# Editing a minibinder against a Clostridium DUF6438 protein

The target is a DUF6438 domain-containing protein from Clostridium.

Target sequence, possibly a single domain: MFKKITLERTACFGACPEYIIQIDNTGKVKWTGIRNVSKLGEHEWTISPEAVKELNDLIDQFGYAEYVYKPLGPSKTDFPSVITSVEYTNGHTKKINHYLGDTLDSNALTEFENKIEKIATSRVK

Starting binder: GEEDEEFTDEEIEEILRDMAEVLDLGSDRFRERQEEIRRLRREGKDPKELRYLLRLARRFVRRGRRHQRELRERRRRQ

Folding the sequences together gives this model.
């Protein structure tokens, strides 16, 4: 069971969106828009208990706790990262620093990251 | 955090030299940003943007140096 998940998209030398999303298991979402986003600054909202369950199922079904990110080969140095971290209710924590400049990277981690964002922004109370 | 840190002229020159050393590992935008750093420094009108780009450049230089080292190690193993 996740207690808190954080997703951060970092800067690049282009027009990459830079922001942080923090979601806890009560459904509270904190958004920090830093640059190249339509919503700048700090914002908060709540997602439904159903969305929290969907997020927990996503994290478990992806196998996040055991996932090993294997960067296969850098090609460029000025690309962004997607950094996720999950704190679990049992006290275990895990972080994945997914560098988007890895030219041989698989799509699975990107799909996971996009689904987190979709759940976090799909319902505003 | 030190996100409000000021860069000395010497630090800026070092960052620009370091960017040149990893230029081959930069995207097409890397050279454009190097020139933008020079322009913002010369004009002095937007210190926040200059500081932001310098912090990014320092981070990307560090990543580029790691990549160069990894590439050299791969070639030795082949």
């Amino acid at each position: 069971m996740f207690k808190k998940i954080t997703l951060e998209r970092t800067a690049c030398f282009g027009a990459c969106p830079e922001y942080i999303i923090q979601i806890d298991n009560t459904g509270k979402v904190k958004w920090t828009g830093i640059r190249n986003v339509s919503k700048l600054g700090e914002h908060e909202w709540t997602i439904s208990p159903e969305a929290v369950k969907e997020l927990n199922d996503l994290i478990d079904q992806f196998g996040y706790a055991e996932y090993v990110y294997k960067p296969l080969g850098p090609s460029k140095t000025d690309f962004p990262s997607v950094i996720t971290s999950v704190e679990y209710t049992n006290g275990h924590t895990k972080k994945i620093n997914h560098y988007l400049g890895d030219t041989l990277d698989s799509n699975a981690l990107t799909e996971f990251e996009n689904k987190i964002e979709k759940i976090a922004t799909s319902r505003v109370k | 955090g030190e996100e409000d840190e000021e860069f000395t002229d010497e630090e800026i020159e070092e960052i620009l030299r370091d960017m040149a050393e990893v230029l081959d590992l930069g995207s097409d935008r890397f050279r454009e940003r190097q020139e933008e750093i020079r322009r913002l420094r010369r004009e002095g009108k937007d210190p926040k943007e200059l500081r932001y780009l310098l912090r990014l450049a320092r981070r990307f230089v560090r990543r580029g140096r790691r990549h160069q080292r990894e590439l050299r190690e791969r070639r030795r193993r082949q």

All structures and binding changes here are computed predictions, with no measurement to confirm them.

## Trial 1: F60W/E70I

The F60W/E70I form is predicted to grip the target far less tightly than the starting design. Binder Phe60, in helix 3, nestles against target Cys12, Phe13, Thr77 and Asp78, while binder Glu70 has no stable contact. The variant cannot be placed reliably on the target. Tryptophan may be too bulky for this site, though the edits aren't separated.

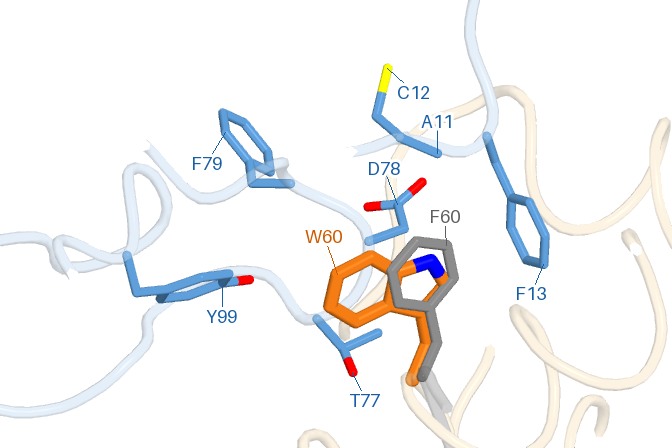
F60W near target Cys12, Phe13, Thr77 and Asp78, with the old side chain gray, the new one orange and target residues blue. Dashes in these pictures mark polar contacts in a single prediction; the text counts only contacts that most of the models share.

## Trial 2: S27Y/F30W

The S27Y/F30W variant is modelled as a much weaker binder than the running best. The binder's loop residue Ser27 hydrogen-bonds to target Asp78, and its Phe30, in helix 2, rests against target Phe13, Thr77 and Asp78. No trustworthy complex emerges after the edits. Both enlarge a side chain, so crowding is plausible.

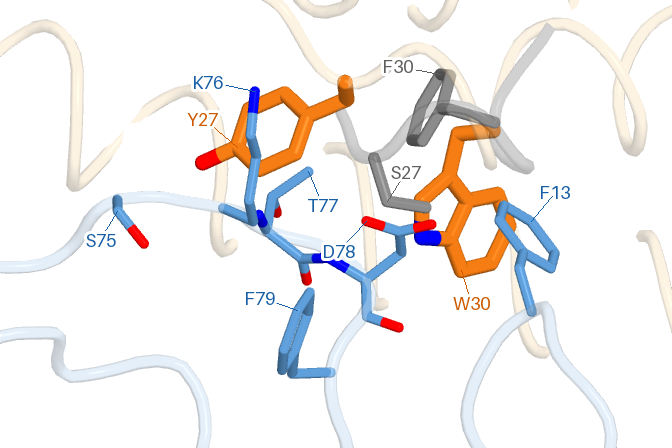
S27Y/F30W laid onto the earlier design's pose, beside target Phe13, Thr77 and Asp78.

## Trial 3: L25F/R59K

Predicted binding after L25F/R59K improves. In the binder's loop, Phe25 does what leucine did, pairing backbones with target Thr77 and leaning on that residue. In helix 3, Lys59 grazes target Thr10, where arginine had no regular partner. These similar contacts don't explain the gain. Both edits carry forward into the new running best.

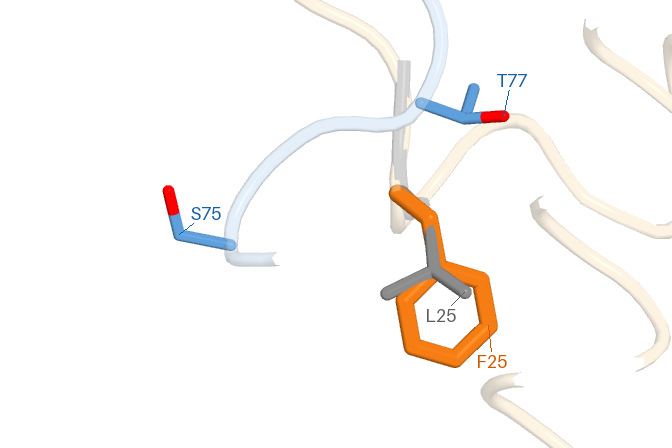
L25F beside target Ser75 and Thr77.

## Trial 4: E49W/R63N

The E49W/R63N form is expected to hold the target far less tightly. In binder helix 3, Glu49 forms a salt bridge with target Arg35, while Arg63 hydrogen-bonds to the target's Thr77 backbone and lies against Thr77 and Tyr99. The variant has no dependable bound structure. Tryptophan lacks the charge and asparagine probably lacks the reach, so either could contribute.

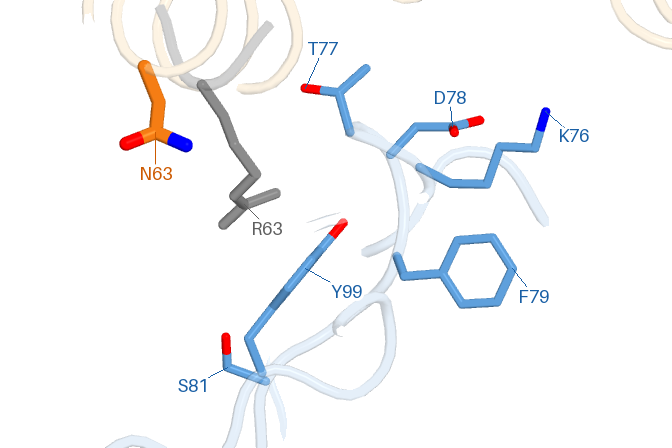
R63N laid onto the earlier design's pose, near target Thr77 and Tyr99.

## Trial 5: F25Y/D28P

The F25Y/D28P variant is computed to bind about as well as the running best. Binder Tyr25 retains the backbone hydrogen bond to target Thr77 but loses the packing, suggesting that this packing is not essential. Binder loop position 28 has no lasting contact as aspartate or proline. Neither edit is kept.

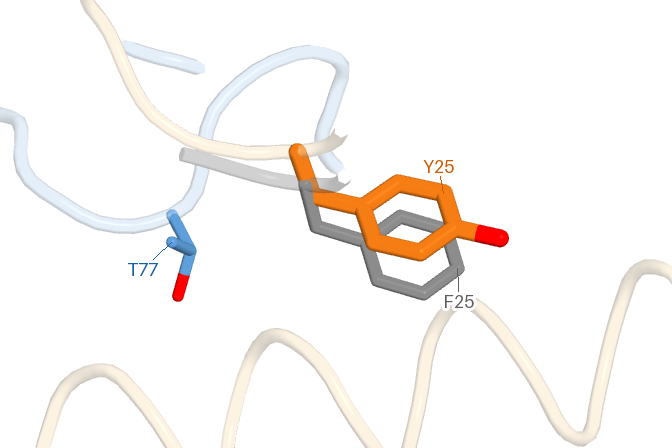
F25Y beside target Thr77.

## Trial 6: S27N/F60N

Predicted binding after S27N/F60N falls sharply. The edits replace the binder's serine that bonds to target Asp78 and its ring lying between target Phe13 and Thr77, and the model finds no convincing placement. A small polar amide seems a poor substitute for that hydrophobic ring, although S27N may share the blame.

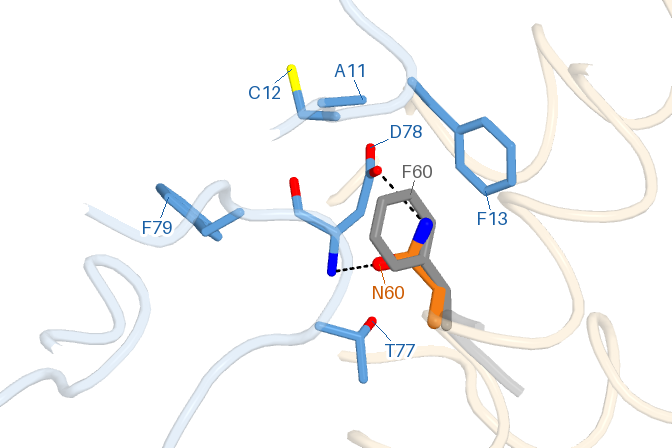
F60N near target Cys12, Phe13, Thr77 and Asp78.

## Trial 7: E49L/Y52W

The E49L/Y52W form is predicted to grip less tightly. Binder Leu49 gives up the salt bridge to target Arg35. One helical turn along, Trp52 still lies against that arginine but loses tyrosine's hydrogen bond to target Glu18. Binder Phe60 and Gly64 also lose backbone bonds to target Thr77. The missing polar contacts may outweigh new ones, such as binder Leu53 meeting target Phe13.

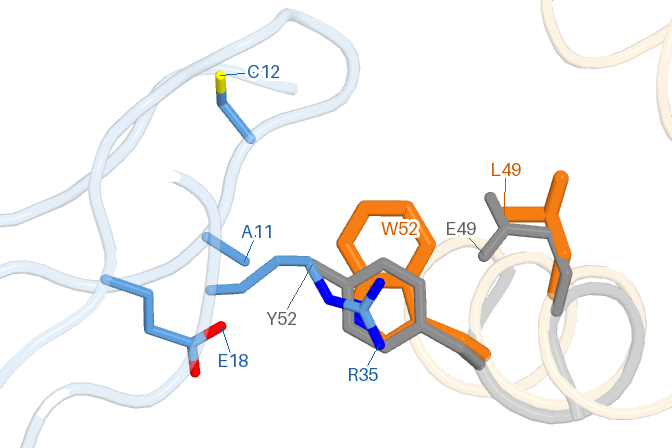
E49L/Y52W near target Glu18 and Arg35.

## Trial 8: R63I/H67Y

The R63I/H67Y variant is modelled as a weaker binder than the running best. Binder Ile63 touches target Pro74, Thr77 and Tyr99, but cannot supply arginine's hydrogen bond to the Thr77 backbone. Binder Tyr67, also in helix 3, covers target Pro74 and Ser75 but drops histidine's bond to the Pro74 backbone. The added packing apparently fails to repay the lost bonds.

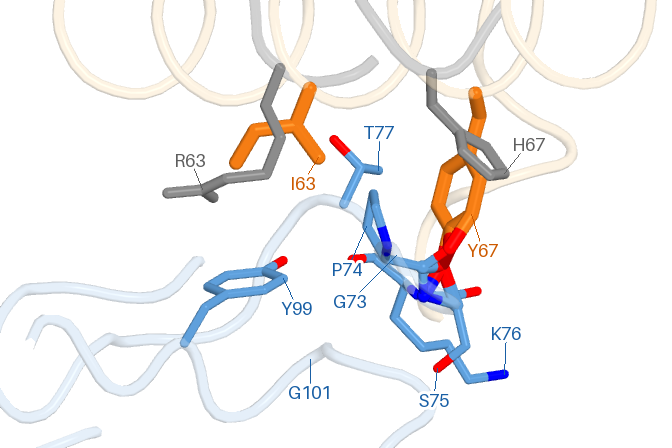
R63I/H67Y near target Pro74, Ser75, Thr77 and Tyr99.

## Trial 9: R29K/R63H

Computed binding after R29K/R63H is reduced. In binder helix 2, Lys29 keeps arginine's contact with target Phe13 but not Gly14. Binder His63 preserves the contacts of Arg63, yet binder Gly26 loses its bond to target Lys76, and binder Phe30 and Phe60 each lose an interaction with target Thr77. The shorter side chains may alter how the binder seats.

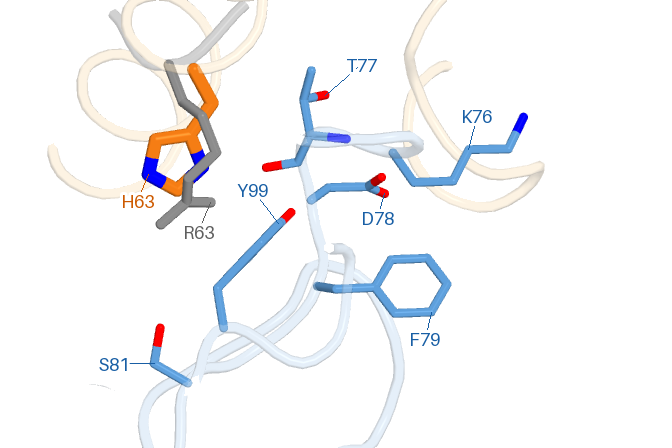
R63H near target Thr77 and Tyr99.

## Trial 10: L53A/L56I

The L53A/L56I form is expected to grip far less tightly. In binder helix 3, Leu56 sits against target Ala11 and Phe13, while Leu53 only brushes that phenylalanine. The variant yields no reliable complex. Shrinking one leucine and moving the other's branch point might disturb the binder's own packing, but the contacts don't establish a cause.

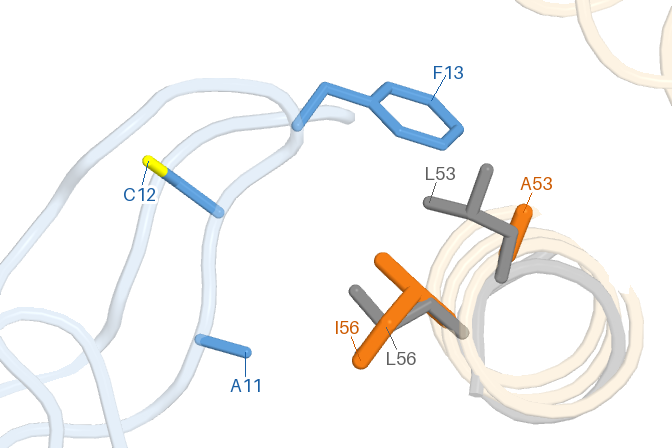
L53A/L56I near target Ala11, Cys12 and Phe13.

## Trial 11: R29D/H67Y

The R29D/H67Y variant is predicted to be a stronger binder than the running best. Binder Asp29 still touches target Phe13 and Gly14 despite the reversed charge. Binder Tyr67 again gives up a hydrogen bond and spreads over target Pro74 and Ser75. Binder Ser27 now also meets target Phe79, and binder Leu71 meets target Pro74.

Broader coverage of this target loop may help, as may a negative charge at the start of helix 2, where aspartate often stabilizes a helix. Neither edit is isolated, but the result points to R63I as the likelier problem in trial 8. Both edits join the running best.

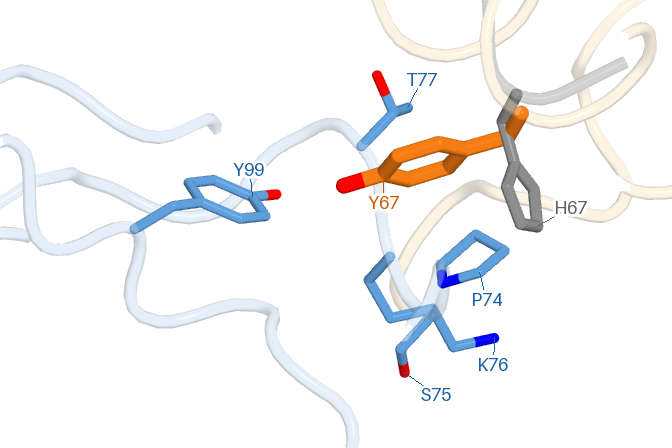
H67Y near target Pro74 and Ser75.

## Trial 12: G26Q/E70R

Predicted binding after G26Q/E70R drops steeply. In the binder's loop, Gln26 keeps glycine's backbone bond to target Lys76 and adds hydrogen bonds and packing with target Thr77 and Asp78. However, binder Phe25 and Phe30 lose their packing against Thr77, and binder Arg70 loses glutamate's faint touch on target Pro74. Inserting a side chain here may displace its neighbors.

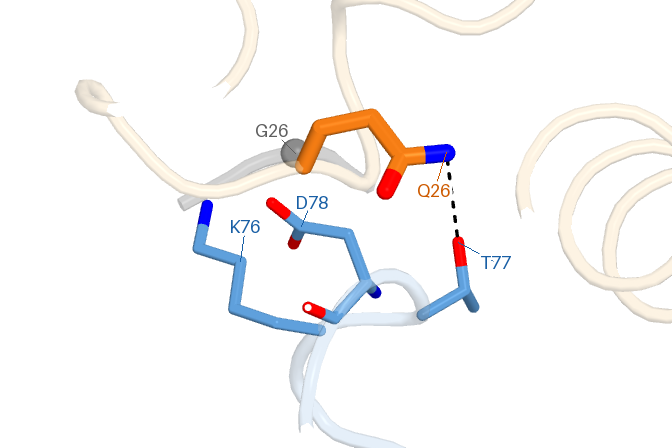
G26Q beside target Lys76, Thr77 and Asp78.

## Trial 13: F25Y/G26Q

The F25Y/G26Q form is modelled to hold the target much less tightly. Binder Gln26 again bonds to target Thr77 and Asp78, while the binder's rings at 25 and 30 no longer rest on Thr77. Since F25Y is tolerated in trial 5, suspicion falls on G26Q.

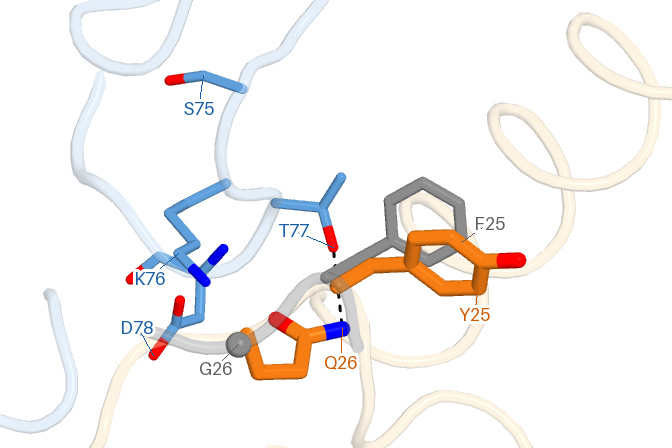
F25Y/G26Q beside target Ser75, Lys76, Thr77 and Asp78.

## Trial 14: G26Q/R72E

The G26Q/R72E variant is computed to be a far weaker binder than the running best. Binder position 72, in helix 3, has no regular target partner before or after, making this nearly a test of G26Q alone. The glutamine's extra bonds return, as does the loss of aromatic packing on target Thr77. More hydrogen bonds need not mean a better fit.

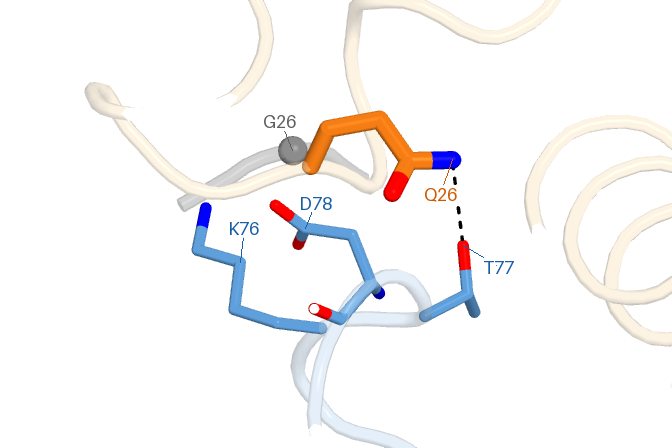
G26Q with target Lys76, Thr77 and Asp78.

## Trial 15: G1S/D24P

Predicted binding after G1S/D24P is essentially unchanged. The binder's first residue makes no consistent contact either way, and its loop position 24 only skims target Lys76 as aspartate or proline. Both seem peripheral, and neither edit is kept.

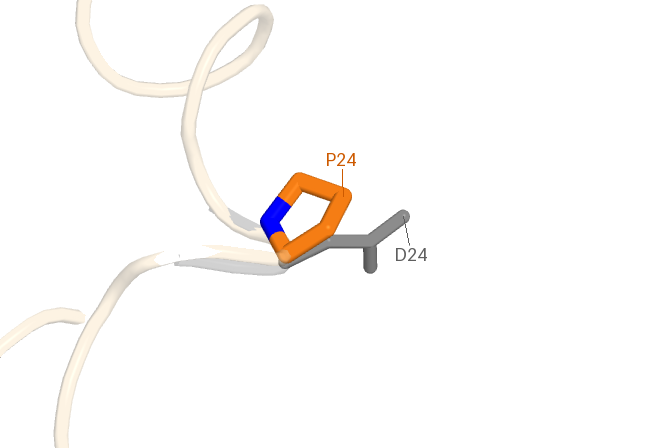
D24P, with no target residue close enough to draw.

## Trial 16: G26Q/L71E

The G26Q/L71E form is expected to grip far less tightly. Binder Gln26 adds a bond to target Thr77, but binder Phe30 and Gly64 lose their contacts with it. The binder's charged Glu71 also forfeits leucine's packing on target Pro74. G26Q fares badly with four different partners, suggesting that the loop needs glycine's small size or backbone freedom.

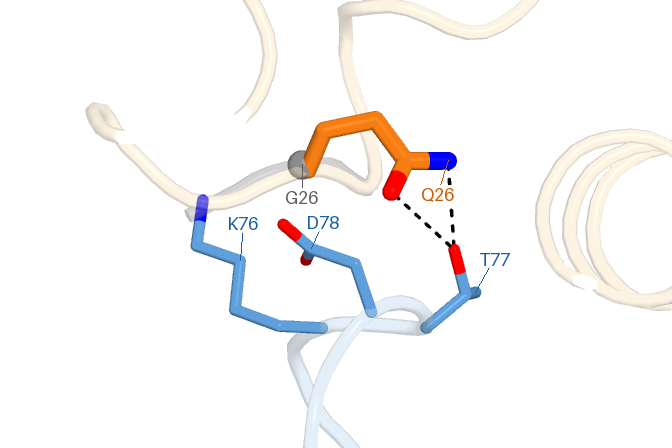
G26Q near target Lys76, Thr77 and Asp78.

## Trial 17: F25H/G64T

The F25H/G64T variant is predicted to be a much weaker binder than the running best. Binder His25 keeps the backbone pairing with target Thr77 but loses the packing. In helix 3, Thr64 replaces glycine's backbone bond to that same threonine with a side-chain bond and packing. Contacts from binder Ser27 to target Phe79 and binder Leu71 to target Pro74 vanish. Bulk at 64 may prevent a close approach, though F25H could also contribute.

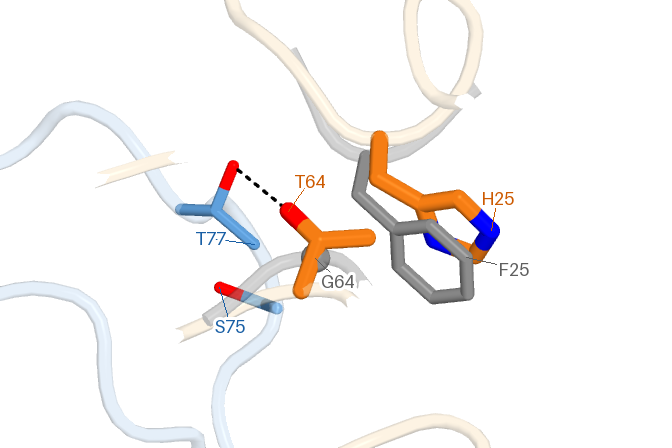
F25H/G64T beside target Ser75 and Thr77.

## Trial 18: E49R/L56I

Computed binding after E49R/L56I stays about the same. Binder Ile56 matches leucine's contacts with target Ala11 and Phe13. Binder Arg49 loses the salt bridge to target Arg35, while binder Glu70 settles against target Pro74. The bridge therefore looks dispensable, making Y52W the likelier culprit in trial 7. Likewise, trial 10 probably reflects L53A or the combination. Neither edit is kept.

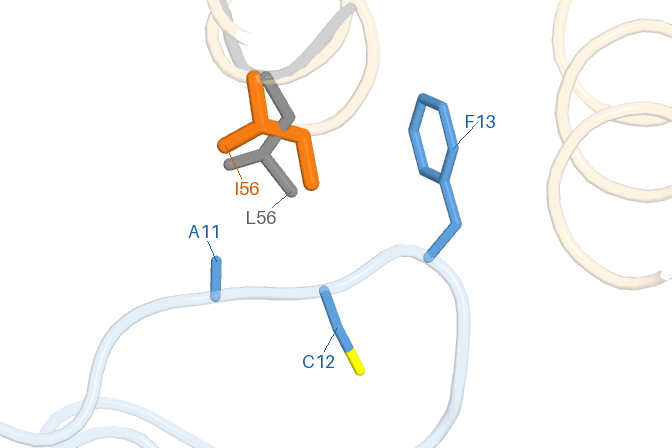
L56I near target Ala11, Cys12 and Phe13.

## The best design: L25F/R29D/R59K/H67Y

The overall best comes from trial 11. It is predicted to bind better than the start, with a confidently modelled interface.

Final sequence: GEEDEEFTDEEIEEILRDMAEVLDFGSDDFRERQEEIRRLRREGKDPKELRYLLRLARKFVRRGRRYQRELRERRRRQ

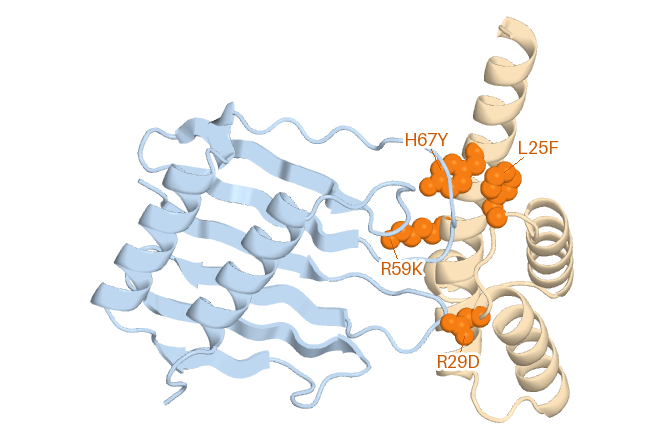
The whole final complex, with the target pale blue, the binder pale orange and side chains changed from the start as orange spheres.

## What this target wants

The predictions favor a binder that covers target Phe13 with hydrophobic side chains and closely follows the target loop from Pro74 to Phe79. On the binder, that means phenylalanines at 30 and 60 bridging both patches, supported by Met19, Arg33, Leu53 and leucine or isoleucine at 56. They also favor glycine at 26 and probably 64, with binder Ser27, Tyr52 and Arg63 hydrogen-bonding to target Asp78, Glu18 and the Thr77 backbone, respectively.

The predicted gains come in pairs on the binder: Phe25 with Lys59, and Asp29 with Tyr67. Its positions 1, 24, 28 and 49 look more forgiving.

The clearest edit to avoid is G26Q. With less certainty, because edits come paired, the predictions also disfavor enlarging binder residues 27, 30, 52 or 64, replacing Phe60, and shortening Leu53 or Arg63. Around target Thr77, they favor preserving the close fit over adding hydrogen bonds.